# Designing a Two-Helix Binder Against MazF

The target is the mRNA interferase MazF from Pseudomonadaceae, a toxin that cuts RNA; the sequence shown may be one domain of it. The chemical problem is a mixed surface. Much of the site is greasy and shallow, built from small and medium nonpolar side chains, but polar and charged groups are scattered through it. A binder must cover the nonpolar parts without stranding the polar ones.

The complexes here are computer models, and each outcome is a judgment drawn from them, not a laboratory measurement. Whether any of these designs really binds is unknown.

Target sequence: MMRITEAVRKQLKPGDLIRIALDPTVGSETQKTRPCIVLTEQALNAVSRTIIVVPLSTGSGPIMRLFPVLDPTQNDCGMHGSAVVTQMRALDPVARQGQWLGRVTDPAFLDAVRLNLAATLGITLDLLDPR

Starting binder, 63 residues: SEKEAYEKLRERRLKMYAEAISSARKRGDEKAARSGEKQFRRLAKYAPGDPKVKRLTKKVFGQ

Computed backbone of the complex, before any changes:
């Protein structure tokens, strides 16, 4: 594991897995320190102090069934869980003393997260992929 | 109702997965197709009797 310094933040890219404190939070917001998937592109992370992430969770129930599931064979650091796109966060990983864990190694899983997020936001494939 | 909401949310995601699977197959990306199929099956199994889910499942795997 590697502490996320400013130099490390500038190199973060989609599919990186980090562990980061999500607190403070309120209500039903995902809490605690958790593995998260970085979504923001490297060029943006190099110039912005905040990154956008999606937390992994092992919770259950009908809402959780909607999210894509990362399995340990799809990354290089043994992470697993549901990518809870409805709990996406913009966070400062340096200020939150985040730790870099590794990467999603299956790019099709990362695409499944993006598609689930697009569905959540009402973005259709027509808007993303000109036919 | 909550049931109707979950049906709609599930169908939308299954449609997105089906389109991504079709696109991956057309470009010959079998790894991407199998990854999409895995996510499709995992979600579809929660509504095995839903006619819209059955139709999408047949479209993806029936031919």

The target offers helix residues such as Ile63, Leu66, Ala112, Leu115 and Ala119, with Asn116, Thr120 and Asp111 as polar partners, and loop residues such as Pro68 and Val69. Two binder helices cover them. On helix 1, the binder's Tyr6, Leu9, Arg13, Met16 and Tyr17 face the site; on helix 2, Gln39, Arg42, Leu43 and Tyr46 do. Each trial below changes the current lead, which at first is the starting binder.

## Trial 1: M16F

The substitution M16F, on helix 1, is predicted to strengthen binding, and the new design becomes the current lead. Met16 touches only the target's Ala119. Phe16 reaches a wider nonpolar patch: Leu115, Ala118, Ala119, Leu125 and Leu128, plus Thr124. A likely reason is that the larger aromatic ring covers more greasy surface.

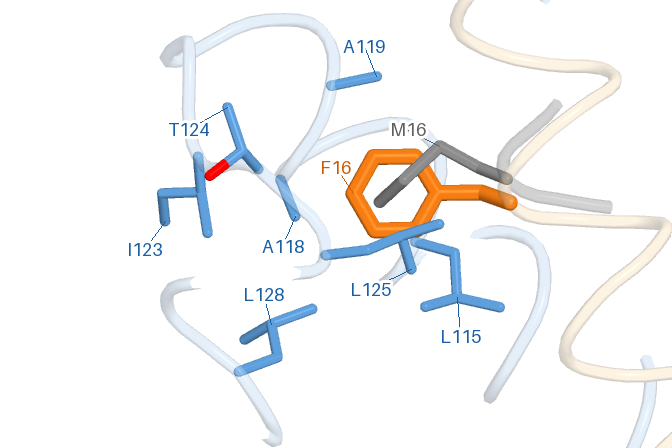
Close-up of M16F, with the old side chain in gray, the new one in orange and the target's residues, including Leu115, Ala119 and Leu125, in blue. Each close-up shows one of several predicted models, with close polar atoms joined by dashes; the text counts only contacts that most of the models share.

## Trial 2: K31R

On helix 2, K31R keeps the positive charge but changes the side chain's shape. Predicted affinity is lower, and the current lead stays. Lys31 has no lasting contact with the target, and Arg31 makes only glancing ones with Pro107 and Ala108. No partner for its charge appears in the model, which may be why nothing is gained; the contacts do not explain the loss.

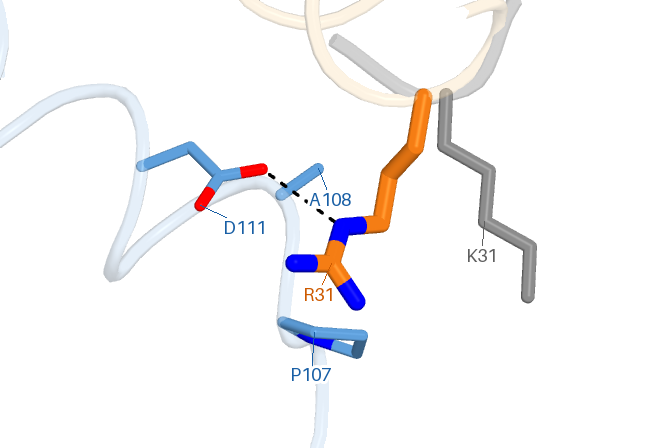
Close-up of K31R, with the old binder laid onto the new pose, beside the target's Pro107, Ala108 and Asp111.

## Trial 3: R13Q/A32V

This trial pairs R13Q on helix 1 with A32V on helix 2. Together they are expected to hurt, so the current lead is kept. Arg13 lies against the target's Leu66, Asn116 and Ala119 and hydrogen-bonds to Asn116 and Thr120, while Ala32 only grazes Ala108. Neither new side chain is placed reliably. Losing Arg13's contacts may matter, but the trial cannot separate the two substitutions.

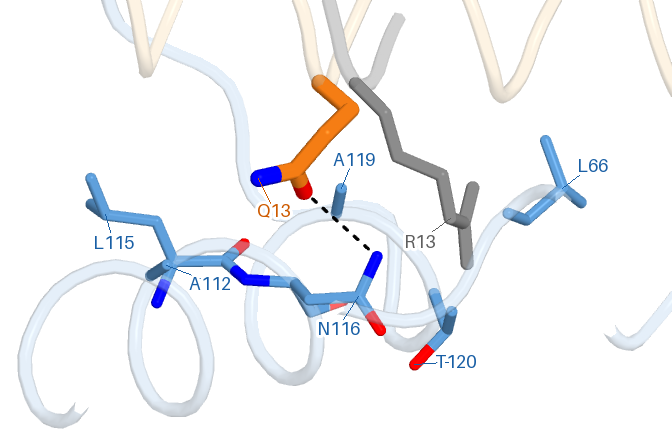
Close-up of R13Q near the target's Leu66, Asn116, Ala119 and Thr120.

## Trial 4: Y6R

Y6R, near the start of helix 1, is predicted to weaken binding, and the current lead is unchanged. Tyr6 rests on the target's Pro62, Ile63 and Leu66, a nonpolar cluster. The model gives no dependable position for Arg6. Putting a charge where an aromatic ring met greasy side chains is a plausible cause.

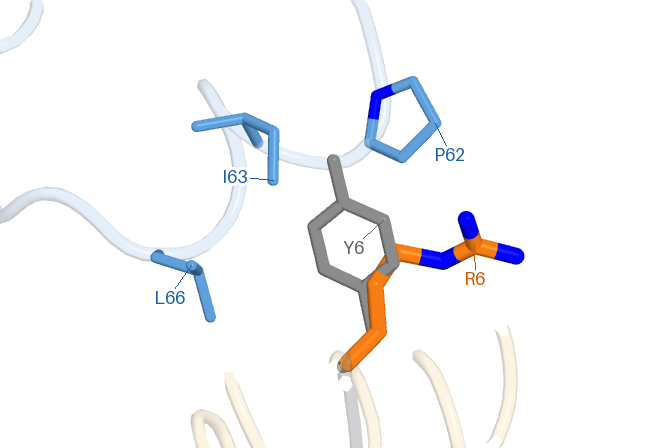
Close-up of Y6R near the target's Pro62, Ile63 and Leu66.

## Trial 5: Y46L

With Y46L, on helix 2, predicted affinity is lower, and the current lead holds. Tyr46 lies against the target's Arg65, and so does Leu46, so the contact list looks the same before and after. Leucine lacks the aromatic ring that can sit well against an arginine, which may account for the difference.

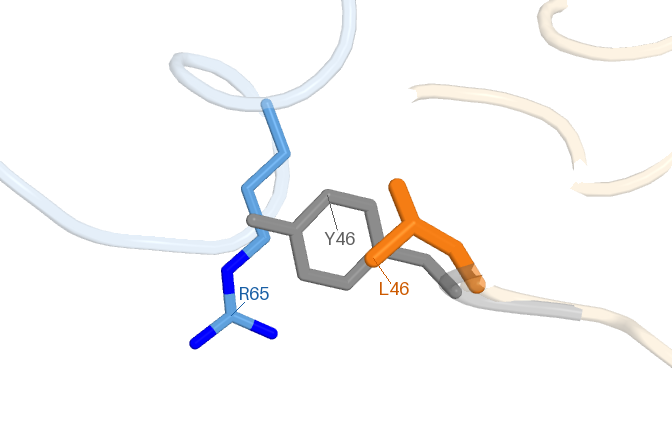
Close-up of Y46L beside the target's Arg65.

## Trial 6: R12M/K31R/Q39E

Three substitutions arrive together: R12M on helix 1, and K31R and Q39E on helix 2. The set is expected to enhance affinity and becomes the current lead. Arg31 now pairs with the target's Asp111 in a salt bridge and touches Pro107. Glu39 keeps Pro68 and adds Ala112, but gives up Gln39's hydrogen bond to the backbone of Val69. Met12 loses Arg12's contact with Ala119. The new salt bridge is a reasonable source of the gain, though K31R alone did not form it in Trial 2, and no single substitution can take the credit.

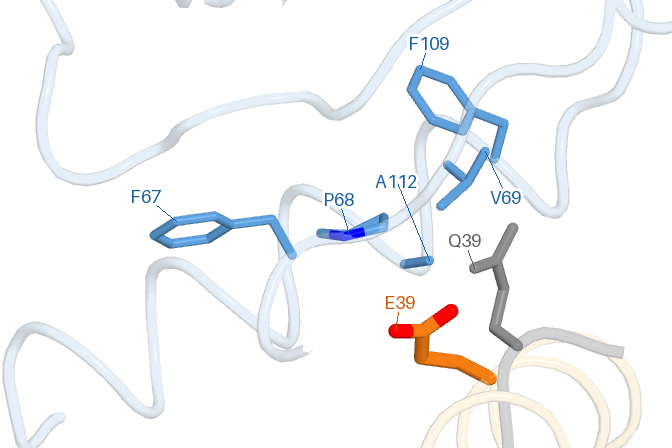
Close-up of Q39E near the target's Pro68, Val69 and Ala112.

## Trial 7: A20G/L43P

A20G on helix 1 and L43P on helix 2 are tried as a pair. The pair is predicted to be very harmful, and the current lead stays. Ala20 only brushes the target's Leu115 and Leu125, whereas Leu43 sits on Leu66. Neither replacement has a trustworthy pose. Glycine loosens helices and proline tends to break them, so lost helix shape is a likely cause.

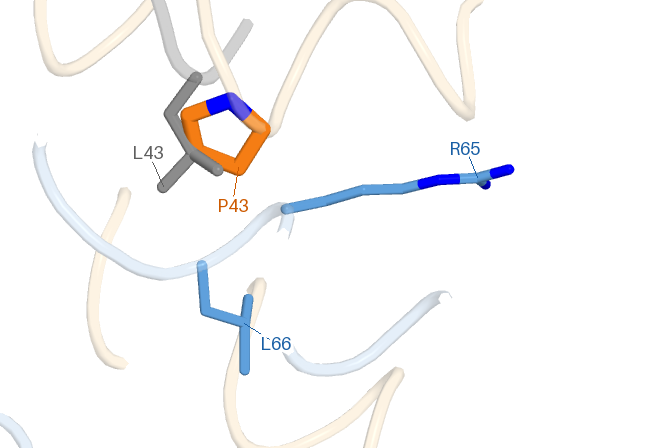
Close-up of L43P near the target's Arg65 and Leu66.

## Trial 8: Y6F/R13Y

Both substitutions, Y6F and R13Y, lie on helix 1. The combination is predicted to be helpful and is carried forward as the current lead. Phe6 keeps Tyr6's contacts with the target's Pro62 and Ile63. Tyr13 keeps Leu66 and the hydrogen bond to Thr120, and adds packing against Asn116, Ala119 and Thr120. A ring that also carries a hydroxyl seems to suit this mixed patch, but the trial does not isolate R13Y.

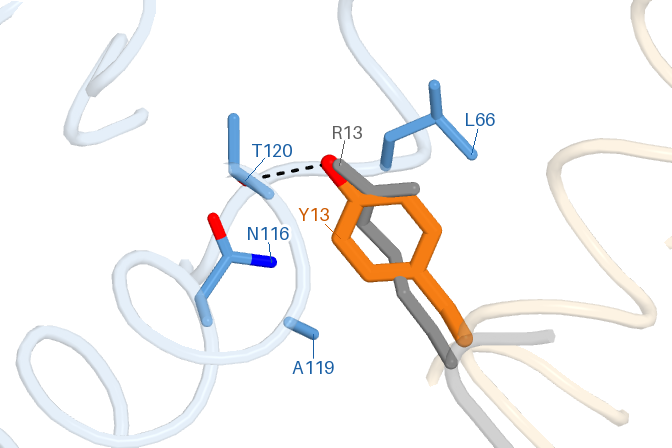
Close-up of R13Y near the target's Leu66, Asn116, Ala119 and Thr120.

## Trial 9: E19G/A20M/E39R

E19G and A20M change helix 1, and E39R changes helix 2. Predicted affinity is much lower, and the current lead remains. Glu19 barely meets the target's Leu125; Ala20 touches Leu115 and Leu125; Glu39 covers Pro68 and Ala112. None of the three new side chains settles into a clear position. The contacts do not show which substitution does the damage.

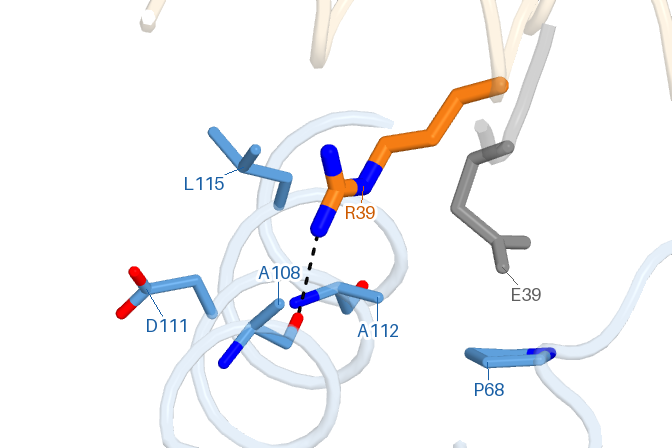
Close-up of E39R near the target's Pro68, Asp111, Ala112 and Leu115.

## Trial 10: F16I/R31K

F16I, on helix 1, is tested with R31K, on helix 2. The pair is expected to reduce affinity greatly, so the current lead is retained. Phe16 covers the target's Leu115, Ala118, Ala119, Ile123 and Leu125; Ile16 keeps only Leu115 and Ala119. Lys31 loses the salt bridge to Asp111. The smaller nonpolar side chain and the lost charge pairing could both contribute.

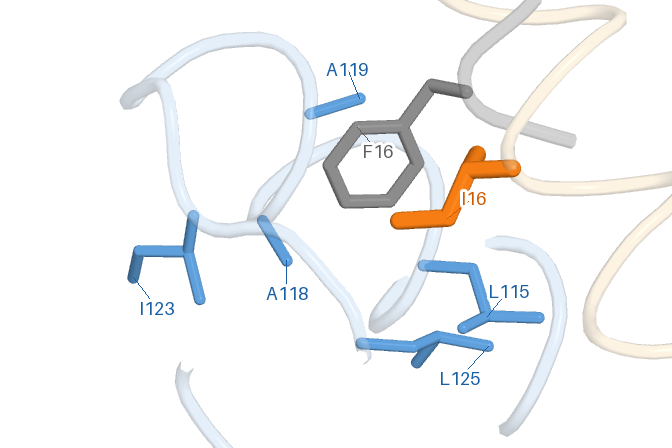
Close-up of F16I near the target's Leu115, Ala118, Ala119, Ile123 and Leu125.

## Trial 11: Y13R/R31K

Y13R restores the starting residue on helix 1, and R31K does the same on helix 2. Together they are predicted to weaken binding strongly; the current lead does not change. Arg13 holds the target's Leu66 and the hydrogen bond to Thr120 but loses the packing on Asn116 and Ala119. Lys31 has no steady contact, so the Asp111 salt bridge is gone again. Either loss could matter.

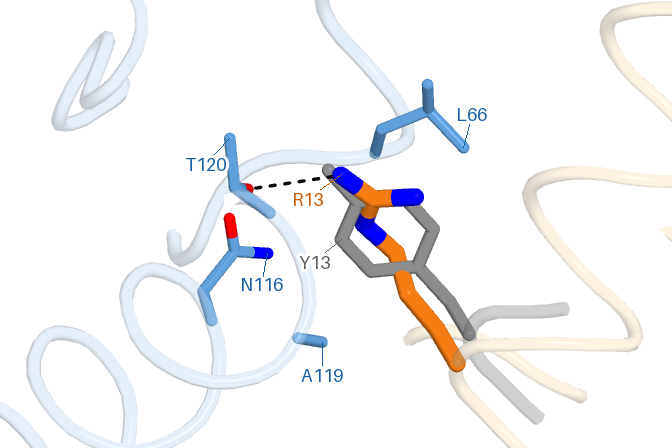
Close-up of Y13R near the target's Leu66, Asn116, Ala119 and Thr120.

## Trial 12: S35W

S35W places a large ring on helix 2. It is predicted to be very harmful, and the current lead stands. Ser35 touches the target's Ala108 and Asp111 and hydrogen-bonds to Asp111. Trp35 finds no well-defined place. Since this is the only substitution, the loss belongs to it, and tryptophan's bulk is the likely problem.

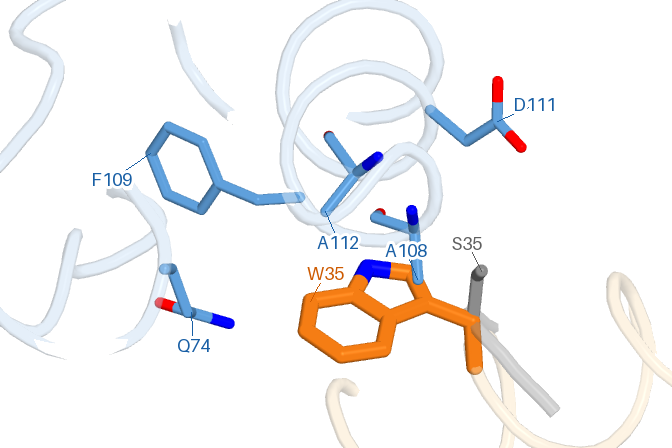
Close-up of S35W near the target's Ala108, Asp111 and Ala112.

## Trial 13: A32I/S35I

Two isoleucines enter helix 2 through A32I and S35I. The pair is predicted to strengthen binding, giving a new current lead. Ile35 gives up Ser35's hydrogen bond to the target's Asp111 but keeps its contacts with Ala108 and Asp111 and adds Ala112. Ile32 only skims Asp111. A mid-sized nonpolar side chain beside the alanines probably helps, although A32I may also contribute.

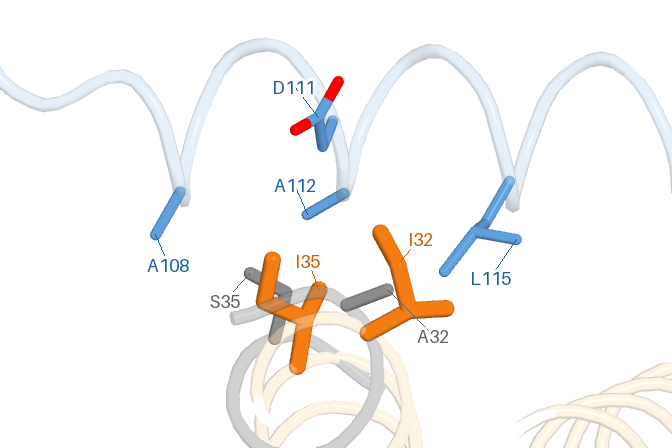
Close-up of S35I and A32I near the target's Ala108, Asp111, Ala112 and Leu115.

## Trial 14: F6Y/L43I

F6Y returns tyrosine to helix 1, while L43I reshapes a nonpolar side chain on helix 2. Predicted affinity is higher, and this design becomes the current lead. Tyr6 holds the target's Pro62 and Ile63 just as Phe6 does, and Ile43 stays on Leu66 as Leu43 does. The contacts therefore do not explain the gain or assign it to either substitution.

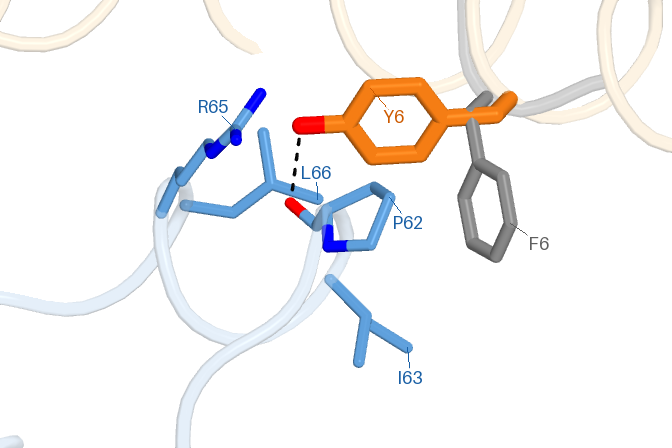
Close-up of F6Y near the target's Pro62, Ile63, Arg65 and Leu66.

## Trial 15: F16Y/Y17Q/I43L

F16Y and Y17Q sit side by side on helix 1, and I43L is on helix 2. As a set they are expected to hurt badly, and the current lead is kept. Tyr16 gains a hydrogen bond to the backbone of the target's Ile123 and touches Leu125, but loses Leu115. Gln17 drops Tyr17's hydrogen bond to Asn116, and Leu43 still covers Leu66. The lost hydrogen bond is one possible reason.

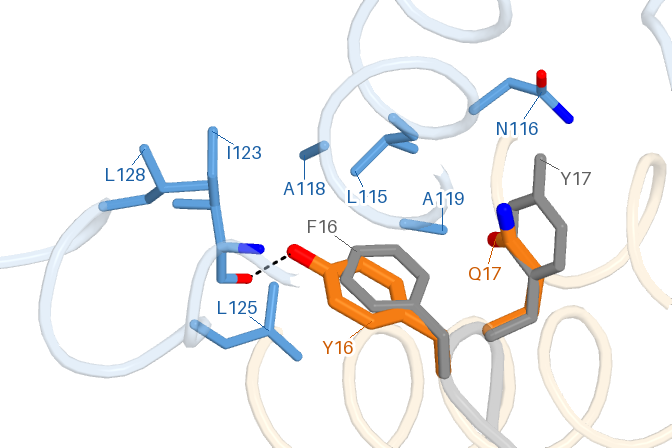
Close-up of F16Y and Y17Q near the target's Leu115, Asn116, Ala119, Ile123 and Leu125.

## Trial 16: F16Y/I35M

F16Y appears again, now with I35M on helix 2. The pair is predicted to be harmless, with affinity about the same, so the current lead stays in place. Tyr16 keeps Phe16's contacts with the target and adds Leu125 and a hydrogen bond to the backbone of Ile123. Met35 touches Ala108, Asp111, Ala112 and Leu115. These added contacts bring no predicted gain, and the model does not show why.

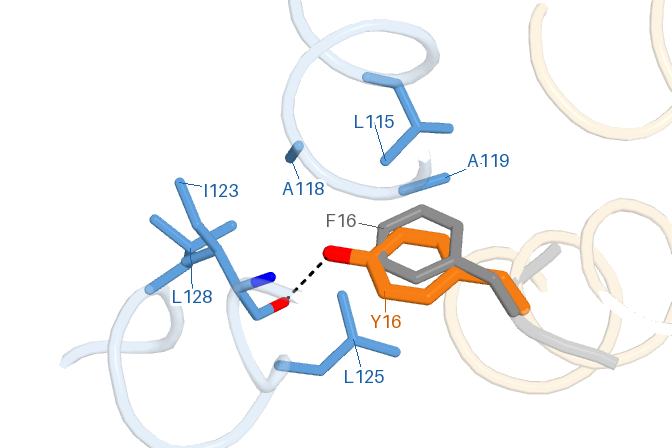
Close-up of F16Y near the target's Leu115, Ala118, Ala119, Ile123 and Leu125.

## Trial 17: F16M/I32A

F16M on helix 1 and I32A on helix 2 both restore starting residues. Predicted affinity is much lower, and the current lead is unchanged. Met16 keeps the target's Ala119 and reaches Gly122 and Thr124, but loses Leu115 and Ala118. Ala32 gives up only a faint contact with Asp111. Losing the aromatic ring is the likelier cause, though the two substitutions are not separated.

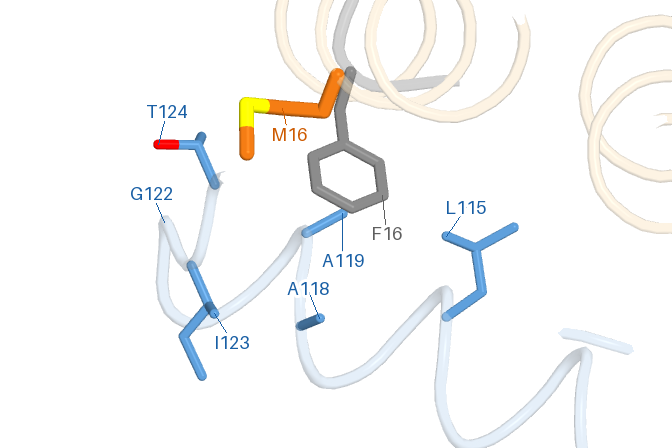
Close-up of F16M near the target's Leu115, Ala118, Ala119, Gly122 and Thr124.

## The Best Design

The best design overall is the one from Trial 14, predicted to bind far better than the starting binder.

Final binder: SEKEAYEKLREMYLKFYAEAISSARKRGDERIARIGEKEFRRIAKYAPGDPKVKRLTKKVFGQ

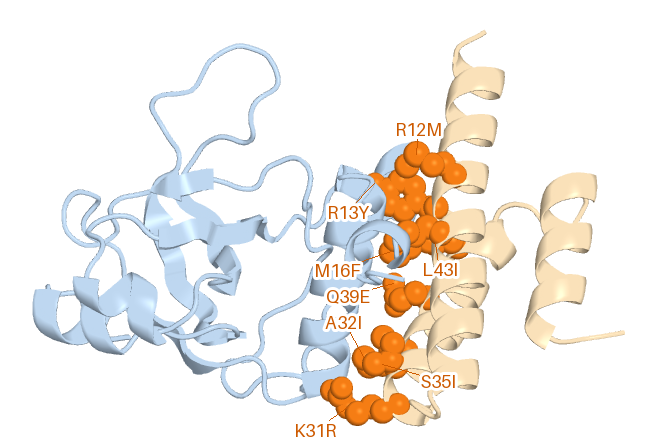
The whole final complex, with the target in pale blue, the binder in pale orange and the side chains that differ from the start as orange spheres.

## What This Target Wants from a Binder

The predictions favor an aromatic residue at position 16 of the binder, over the target's Leu115, Ala118 and Ala119. Phenylalanine beats methionine when tested alone; tyrosine holds level in one pairing, while isoleucine and methionine appear only in losing pairs later on. Position 13 favors tyrosine, which combines packing on Leu66 and Ala119 with a hydrogen bond to Thr120. Position 6 favors an aromatic ring against Pro62 and Ile63, and arginine there is expected to hurt. Whether the ring needs a hydroxyl is unresolved.

On helix 2, position 35 favors a mid-sized nonpolar side chain near Ala108 and Ala112, and tryptophan is too much. Position 43 wants a nonpolar residue on Leu66; isoleucine is in the best design, but its edge over leucine is not isolated. Position 46 favors tyrosine over leucine beside Arg65. Arginine at position 31 looks useful when it pairs with Asp111, but its value depends on the surrounding design. Glutamate at position 39 belongs to the best design, for reasons the contacts leave open.

What to avoid, on these predictions, is a charge against the Pro62 and Ile63 cluster, an oversized ring at position 35, and, more tentatively, glycine or proline within the binding helices.